# Nanobody mutations against an Acinetobacter helix-turn-helix transcriptional regulator

Target sequence: MTYKDEFFPLEGTLFLEKCAALIKEERLSRKLRQQDICEMVNISLSTFKRLEQASPKVELGSFIKVLWYLNILDDISKVLPTPNKDIDSQRVRLKKISWEDF

Starting nanobody, numbered sequentially rather than by an antibody scheme: QVQLQESGGGLVQAGGSLRLSCKASGITFSNFDTTWYRQAPGKERELVALIKSDGQTPTVDSVKGRFTISRDNVQNTVYLEMNNLKPEDTAVYYCNAYISRTREDYWGQGTQVTVSS

The two are predicted to dock like this:
Amino acid sequence: MTYKDEFFPLEGTLFLEKCAALIKEERLSRKLRQQDICEMVNISLSTFKRLEQASPKVELGSFIKVLWYLNILDDISKVLPTPNKDIDSQRVRLKKISWEDF
Amino acid sequence: QVQLQESGGGLVQAGGSLRLSCKASGITFSNFDTTWYRQAPGKERELVALIKSDGQTPTVDSVKGRFTISRDNVQNTVYLEMNNLKPEDTAVYYCNAYISRTREDYWGQGTQVTVSS
């Protein structure tokens, strides 16, 4: 097994560990096997095990589906601020700077 | 008193259909995630279908294309419509209601479904 070390923020690791703990806690409180959730949201057992191990390499859609199934996703969504709709532009435009100015 | 009562089970020939019902008292199903499970003799319990409190049903189903879960909020009843039944569908079917906020977990007593060849 070969690992590639890449930057990953500490706060991200702590967040994933909290999510993994909540996922396991909710699954066990519902008396569900990992396989039960895998079948309902169409992910592999190996993917689910990586979620409960707080792996940062799990595909985002799989992560979201499990959070949704266990009703954790709503709690996370409620703390996100509403996007600001008063943005004047839908994209950022950079002005060209001519090197002849010097 | 919270009570979940399953009904609609019975003996049916292969290829037939049944509709199971789970009627609740003491809770309102629209506040709960409701799941149908089944367990055949000598086998582990199997998750069959889910309806979320907001009415969404996951598109992936272990009995794909043959079973449909639905909810009637007026009658406070959750249904499992079972079509094209096969002998391997023979099991006791259980209704479960769960709410994450309080971790309340309620189970019915189950209803027997027997599919003959």

All structures and changes in binding described here are computed, not measured.

## Y98W

Y98, in the nanobody's CDR3, hydrogen-bonds to target E26 and S29 and packs against target R30. Y98W is predicted to leave binding about the same, so the starting design remains the baseline. The mutant has no reliable pose, but the tie suggests that another large aromatic ring is tolerated.

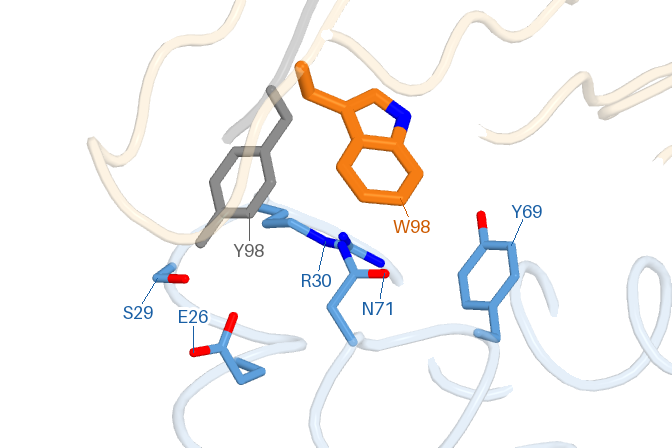
Y98W near E26, S29 and R30, with the old side chain gray, the new one orange and target residues blue. Each close-up shows one of several predicted models, with close polar atoms joined by dashes; the text follows the consensus of the predictions, so the two can differ.

## Y98Q

Y98Q replaces the same tyrosine, which lies against target E26, S29 and R30, with a flexible amide. This makes predicted binding weaker. The mutant's placement is uncertain, though glutamine plausibly offers R30 less packing surface than a ring does.

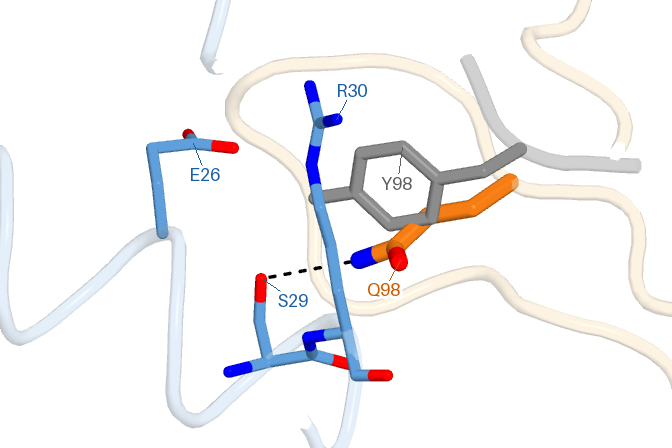
Y98Q beside target E26, S29 and R30.

## Q56S/Y98Q

This mutant combines Y98Q with a shortening of CDR2 residue Q56, which rests on target W68. Against the baseline, it likely loses on binding. No dependable pose emerges, and because Y98Q loses on its own, the effect of Q56S is unclear.

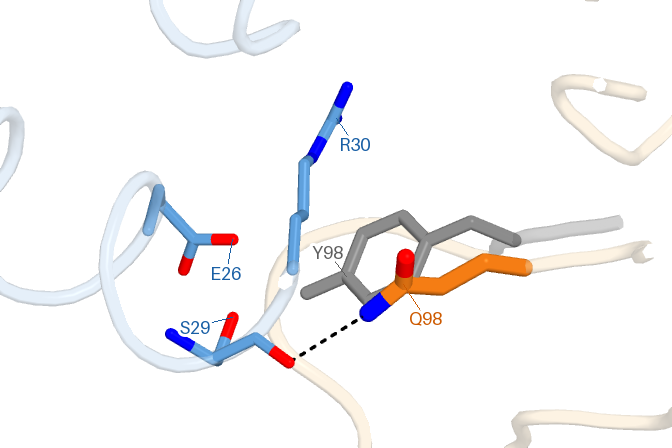
The Y98Q site of the double mutant, with target E26, S29 and R30.

## Y98L

Y98L puts a purely hydrophobic side chain where tyrosine bonds to target E26 and S29. The mutant is probably a weaker binder than the baseline. Its contacts are unresolved, but leucine has neither a flat ring nor a hydrogen-bonding group, so greasiness alone seems insufficient.

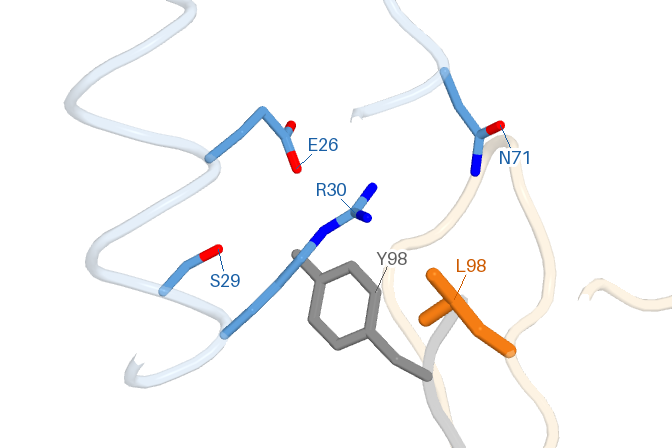
Y98L near target E26, S29, R30 and N71.

## L50G

L50, in CDR2, packs against target M40 and Y69, and L50G removes its side chain. The model suggests that this hinders recognition of the target. It cannot place the mutant with confidence, although glycine would presumably leave a gap over these hydrophobic residues.

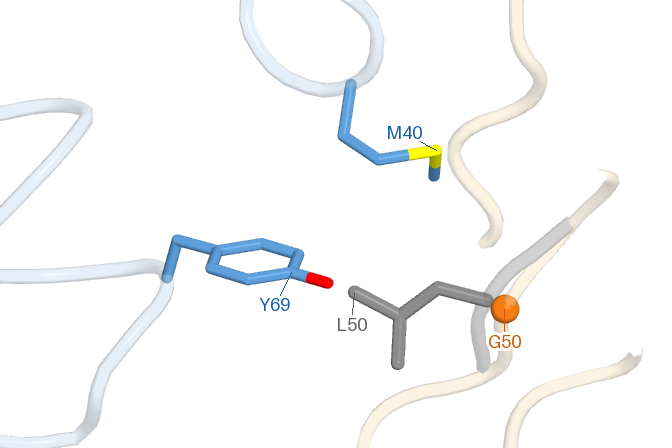
L50G laid onto the earlier design's pose, with target M40 and Y69.

## L50M

Next, L50M sets a longer, unbranched side chain in the leucine's place against target M40 and Y69. It is predicted to help binding and becomes the baseline. M50 keeps the Y69 contact but not the one with M40, and nanobody E46 no longer sits close to the like-charged target E39. Flexible methionine may fit the tyrosine ring better, and reduced repulsion could contribute.

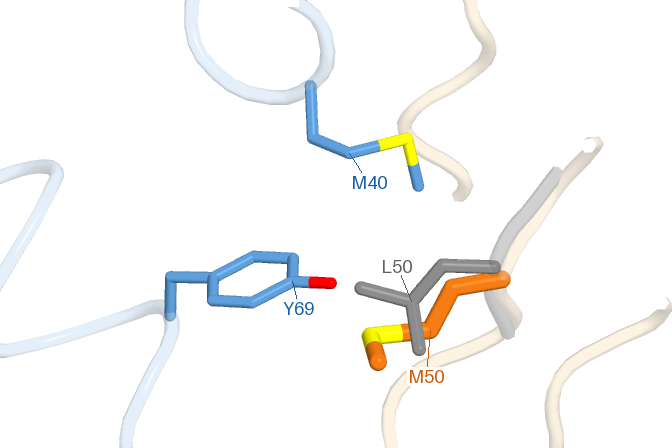
L50M with target M40 and Y69.

## K52V/D54K

Both mutations fall in CDR2. K52 packs on target W68 and hydrogen-bonds to target N71 and the backbone of W68 and Y69, while D54 hydrogen-bonds to W68. K52V/D54K makes predicted binding far weaker, and no trustworthy pose is found. Valine cannot reproduce the lysine's bonds, but the charge reversal at 54 may share the blame.

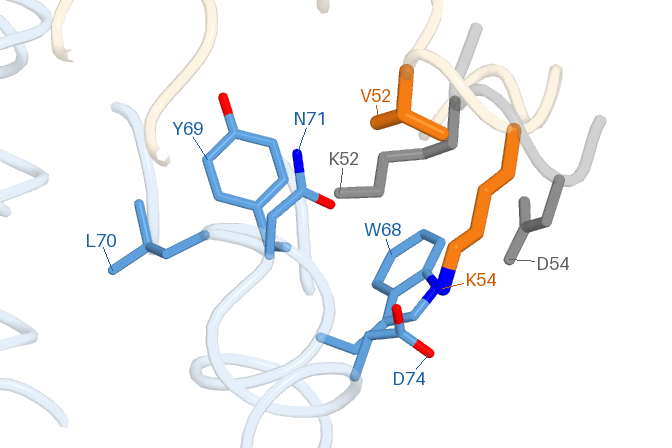
K52V/D54K near target W68, Y69, N71 and D74.

## P58V

P58, also in CDR2, lies against target M40 and W68. Compared with the baseline, P58V likely wins on binding by a wide margin, and it is carried forward. V58 retains both contacts and also reaches target Y69, so its branched side chain may cover the hydrophobic patch more fully. Elsewhere, nanobody D105 gains a salt bridge to target K31, while hydrogen bonds from nanobody K52 to the Y69 backbone and from nanobody S100 to target N71 disappear.

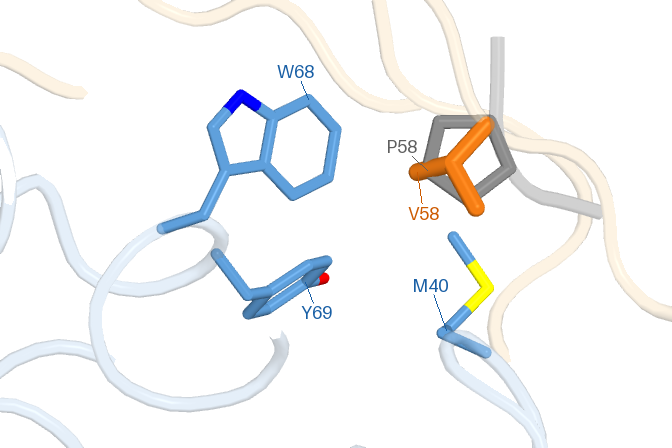
P58V with target M40, W68 and Y69.

## E104D

E104D shortens a CDR3 acid that has no steady contact with the target. The mutant probably binds as well as the baseline and is not adopted. D104 makes no lasting contact either, consistent with a neutral swap outside the interface.

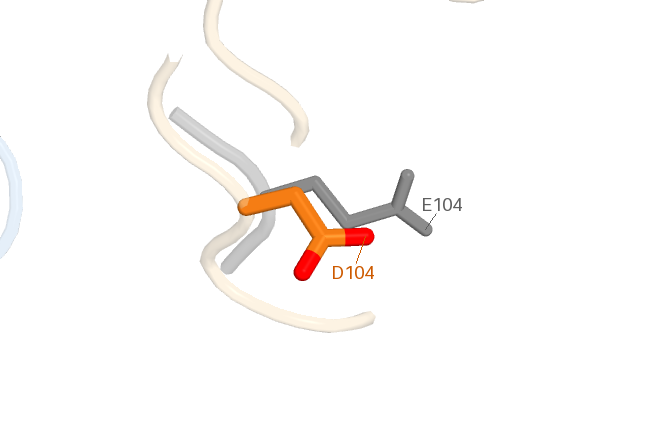
E104D, with no target residue close enough to be drawn.

## Y98H

In this baseline, Y98 hydrogen-bonds to target E26 and S29 and packs on S29 and R30. The model suggests that Y98H greatly hinders recognition. H98 keeps the packing but loses the hydrogen bonds, and nanobody R103 stops packing on S29. The smaller ring probably cannot reach the tyrosine's polar partners.

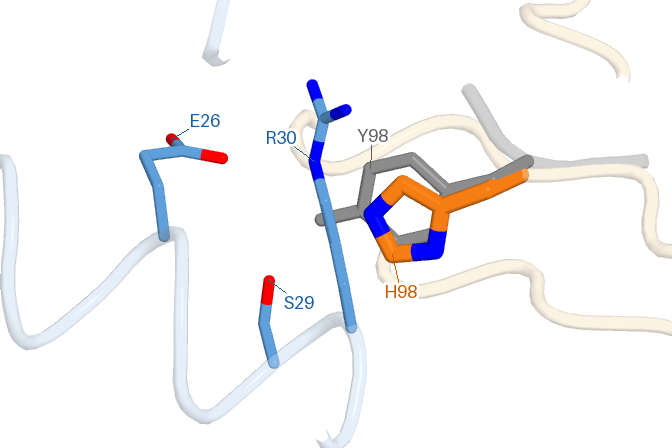
Y98H beside target E26, S29 and R30.

## K52P

Consider K52P, which replaces the lysine that now packs on target W68 and bonds to its backbone and to target N71. It is predicted to hurt binding badly. The complex is too uncertain to read, but proline donates no hydrogen bonds and could also distort CDR2.

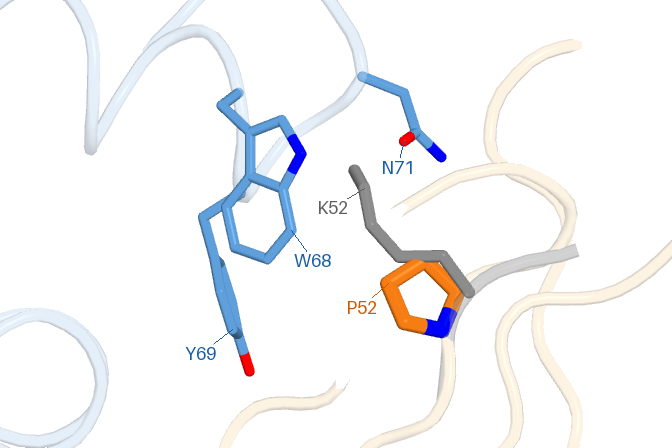
K52P laid onto the earlier design's pose, with target W68, Y69 and N71.

## Y98Q on the L50M/P58V baseline

Y98Q again replaces the tyrosine contacting target E26, S29 and R30. Here it makes predicted binding much weaker. Q98 packs on R30 and hydrogen-bonds to it, but leaves E26 and S29. Nanobody R103 and D105 lose their salt bridges to target E26 and K31, respectively. New contacts, including a bridge from nanobody R101 to E26, apparently fail to compensate.

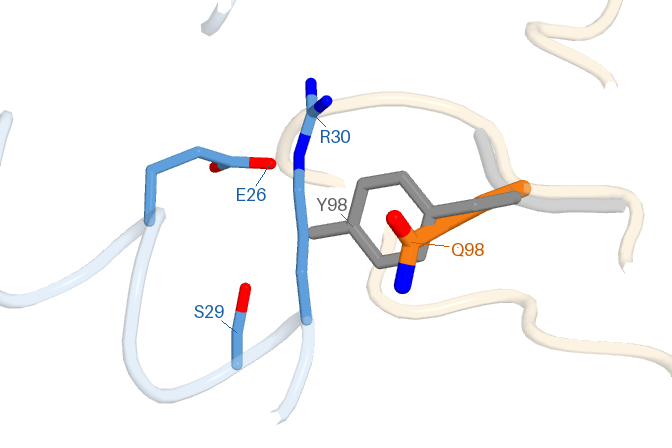
Y98Q with target E26, S29 and R30.

## M50L

M50 packs on target Y69, and M50L restores the original leucine while keeping V58. Against the baseline, the reversion likely loses on binding. L50 still touches Y69, but V58 no longer does, and nanobody D33 loses its salt bridge to target R30. Methionine may let the neighboring side chains settle better.

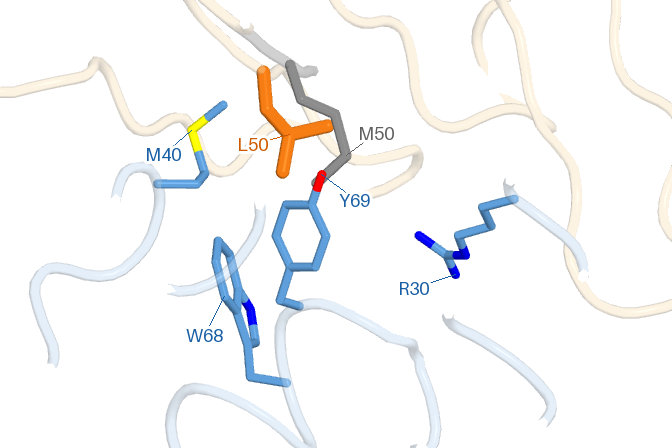
M50L near target R30, M40, W68 and Y69.

## K52L

K52L offers a hydrophobic replacement for the lysine that engages target W68 and N71. This mutant is probably a far weaker binder than the baseline. With no credible pose, the reason is an inference: leucine could pack on tryptophan but cannot supply the amine's hydrogen bonds.

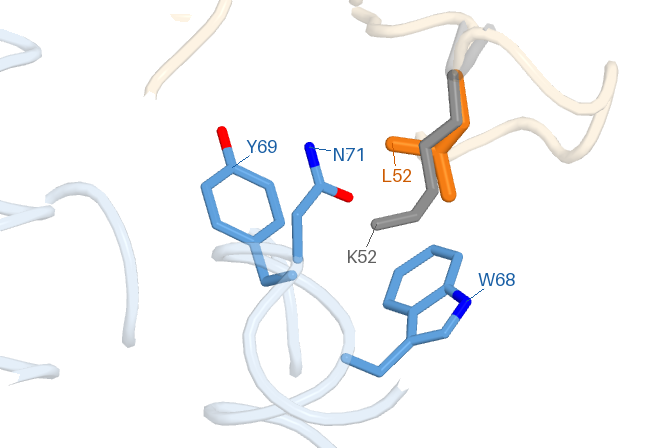
K52L laid onto the earlier design's pose, with target W68, Y69 and N71.

## S100P

S100, in CDR3, hydrogen-bonds to target E26 and R30. The model suggests that S100P hinders recognition. P100 only packs on target N71, and the nanobody also loses the K52 bond to N71 and the D33 and D105 salt bridges. Removing the hydroxyl and constraining the loop may both unsettle this polar network.

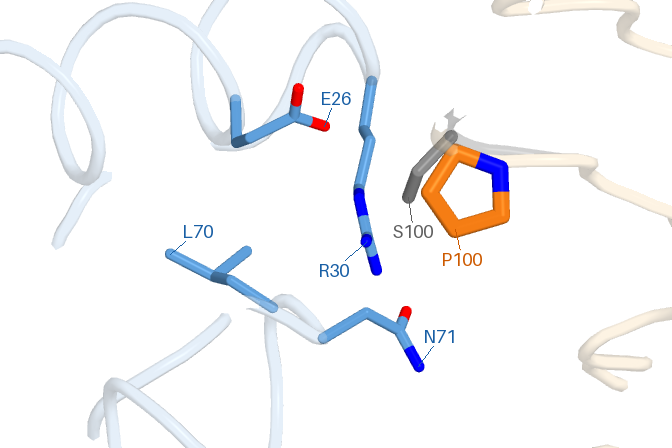
S100P near target E26, R30, L70 and N71.

## K52M

Now take K52M, which approximates the length of the lysine contacting target W68 and N71 but drops its charge. It is predicted to hurt binding severely. The pose is again unresolved, yet the result suggests that a long chain is not enough without the terminal amine.

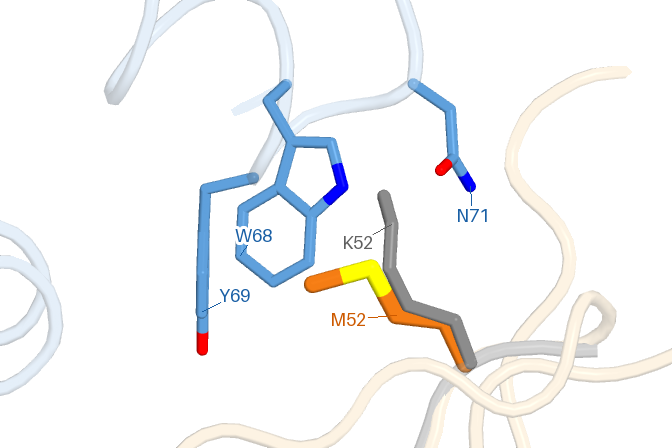
K52M laid onto the earlier design's pose, with target W68, Y69 and N71.

## M50L/Y98N

These mutations replace M50, which rests on target Y69, and Y98, which contacts target E26, S29 and R30. Together they make predicted binding far weaker. L50 packs on target W68 and Y69, whereas N98 only grazes R30, and the D33 salt bridge and the V58 contact with Y69 are lost. M50L alone costs less, so the short asparagine probably adds to the damage.

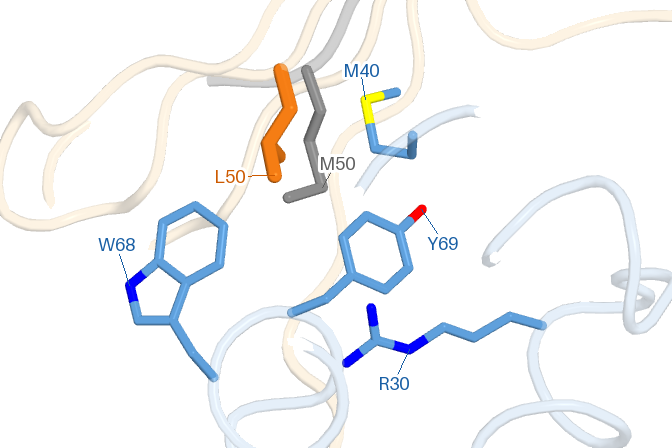
The M50L site of the double mutant, with target R30, M40, W68 and Y69.

## I99A/S100T

In CDR3, I99 has no steady target contact, while S100 bonds to target E26 and R30. Against the baseline, I99A/S100T likely wins on binding, and both mutations are kept. A99 remains clear of the target. T100 hydrogen-bonds to R30 and target N71 and also packs on N71. Threonine's hydroxyl and extra methyl may suit this spot, but an effect of I99A on loop shape cannot be separated out.

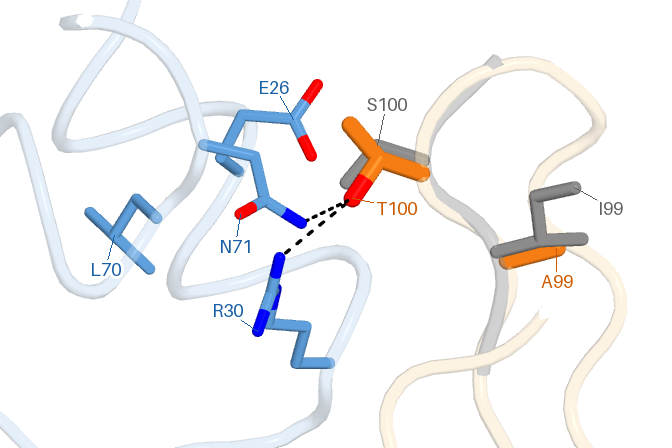
I99A/S100T near target E26, R30, L70 and N71.

## D54N/D105S

D54, in CDR2, has no steady target contact in this baseline, and D105, in CDR3, forms a salt bridge with target K31. The D54N/D105S mutant probably binds equally well, and the baseline stands. Neither new residue holds a contact, which suggests that the K31 bridge contributes little, unless D54N offsets its loss.

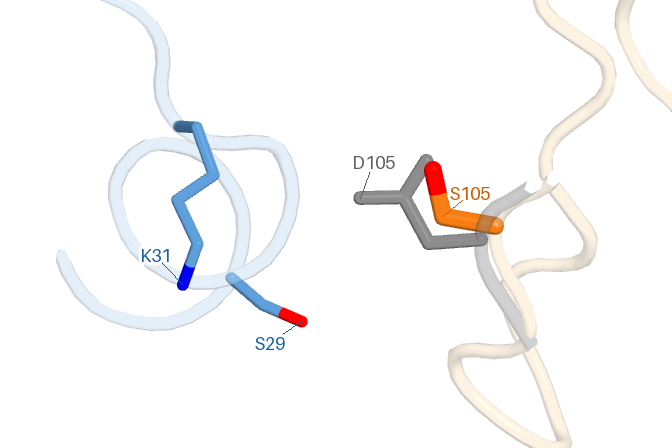
The D105S site of the double mutant, with target S29 and K31.

## L50M/P58V/I99A/S100T and the target's preferences

The best design carries these four mutations. It has a confidently modelled interface and is predicted to bind far better than the starting nanobody.

Final sequence: QVQLQESGGGLVQAGGSLRLSCKASGITFSNFDTTWYRQAPGKERELVAMIKSDGQTVTVDSVKGRFTISRDNVQNTVYLEMNNLKPEDTAVYYCNAYATRTREDYWGQGTQVTVSS

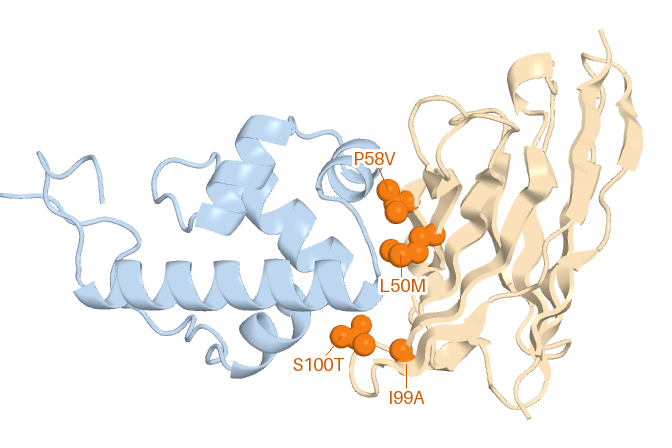
The final complex, with the target pale blue, the nanobody pale orange and side chains that differ from the start as orange spheres.

The predictions favor close hydrophobic packing over target M40, W68 and Y69, with flexible methionine at nanobody position 50 and branched valine at 58. Next to that patch they favor lysine at 52, whose amine reaches the W68 backbone and target N71. Along target E26, S29 and R30, they favor a large aromatic that can hydrogen-bond at 98: tyrosine, with tryptophan tying in the starting design only, and without a clear pose. Position 100 appears to suit a small hydroxyl side chain, with threonine favored when paired with A99.

Nanobody D33, E44 and R103 add salt bridges to target R30, R33 and E25/E26, respectively, and framework Y37 and L47 pack on target L32, though none of these positions is mutated here. Positions 54, 104 and 105 seem tolerant of the mild changes tried. The predictions argue against glycine or a return to leucine at 50, nonpolar residues at 52, smaller side chains at 98 and proline at 100.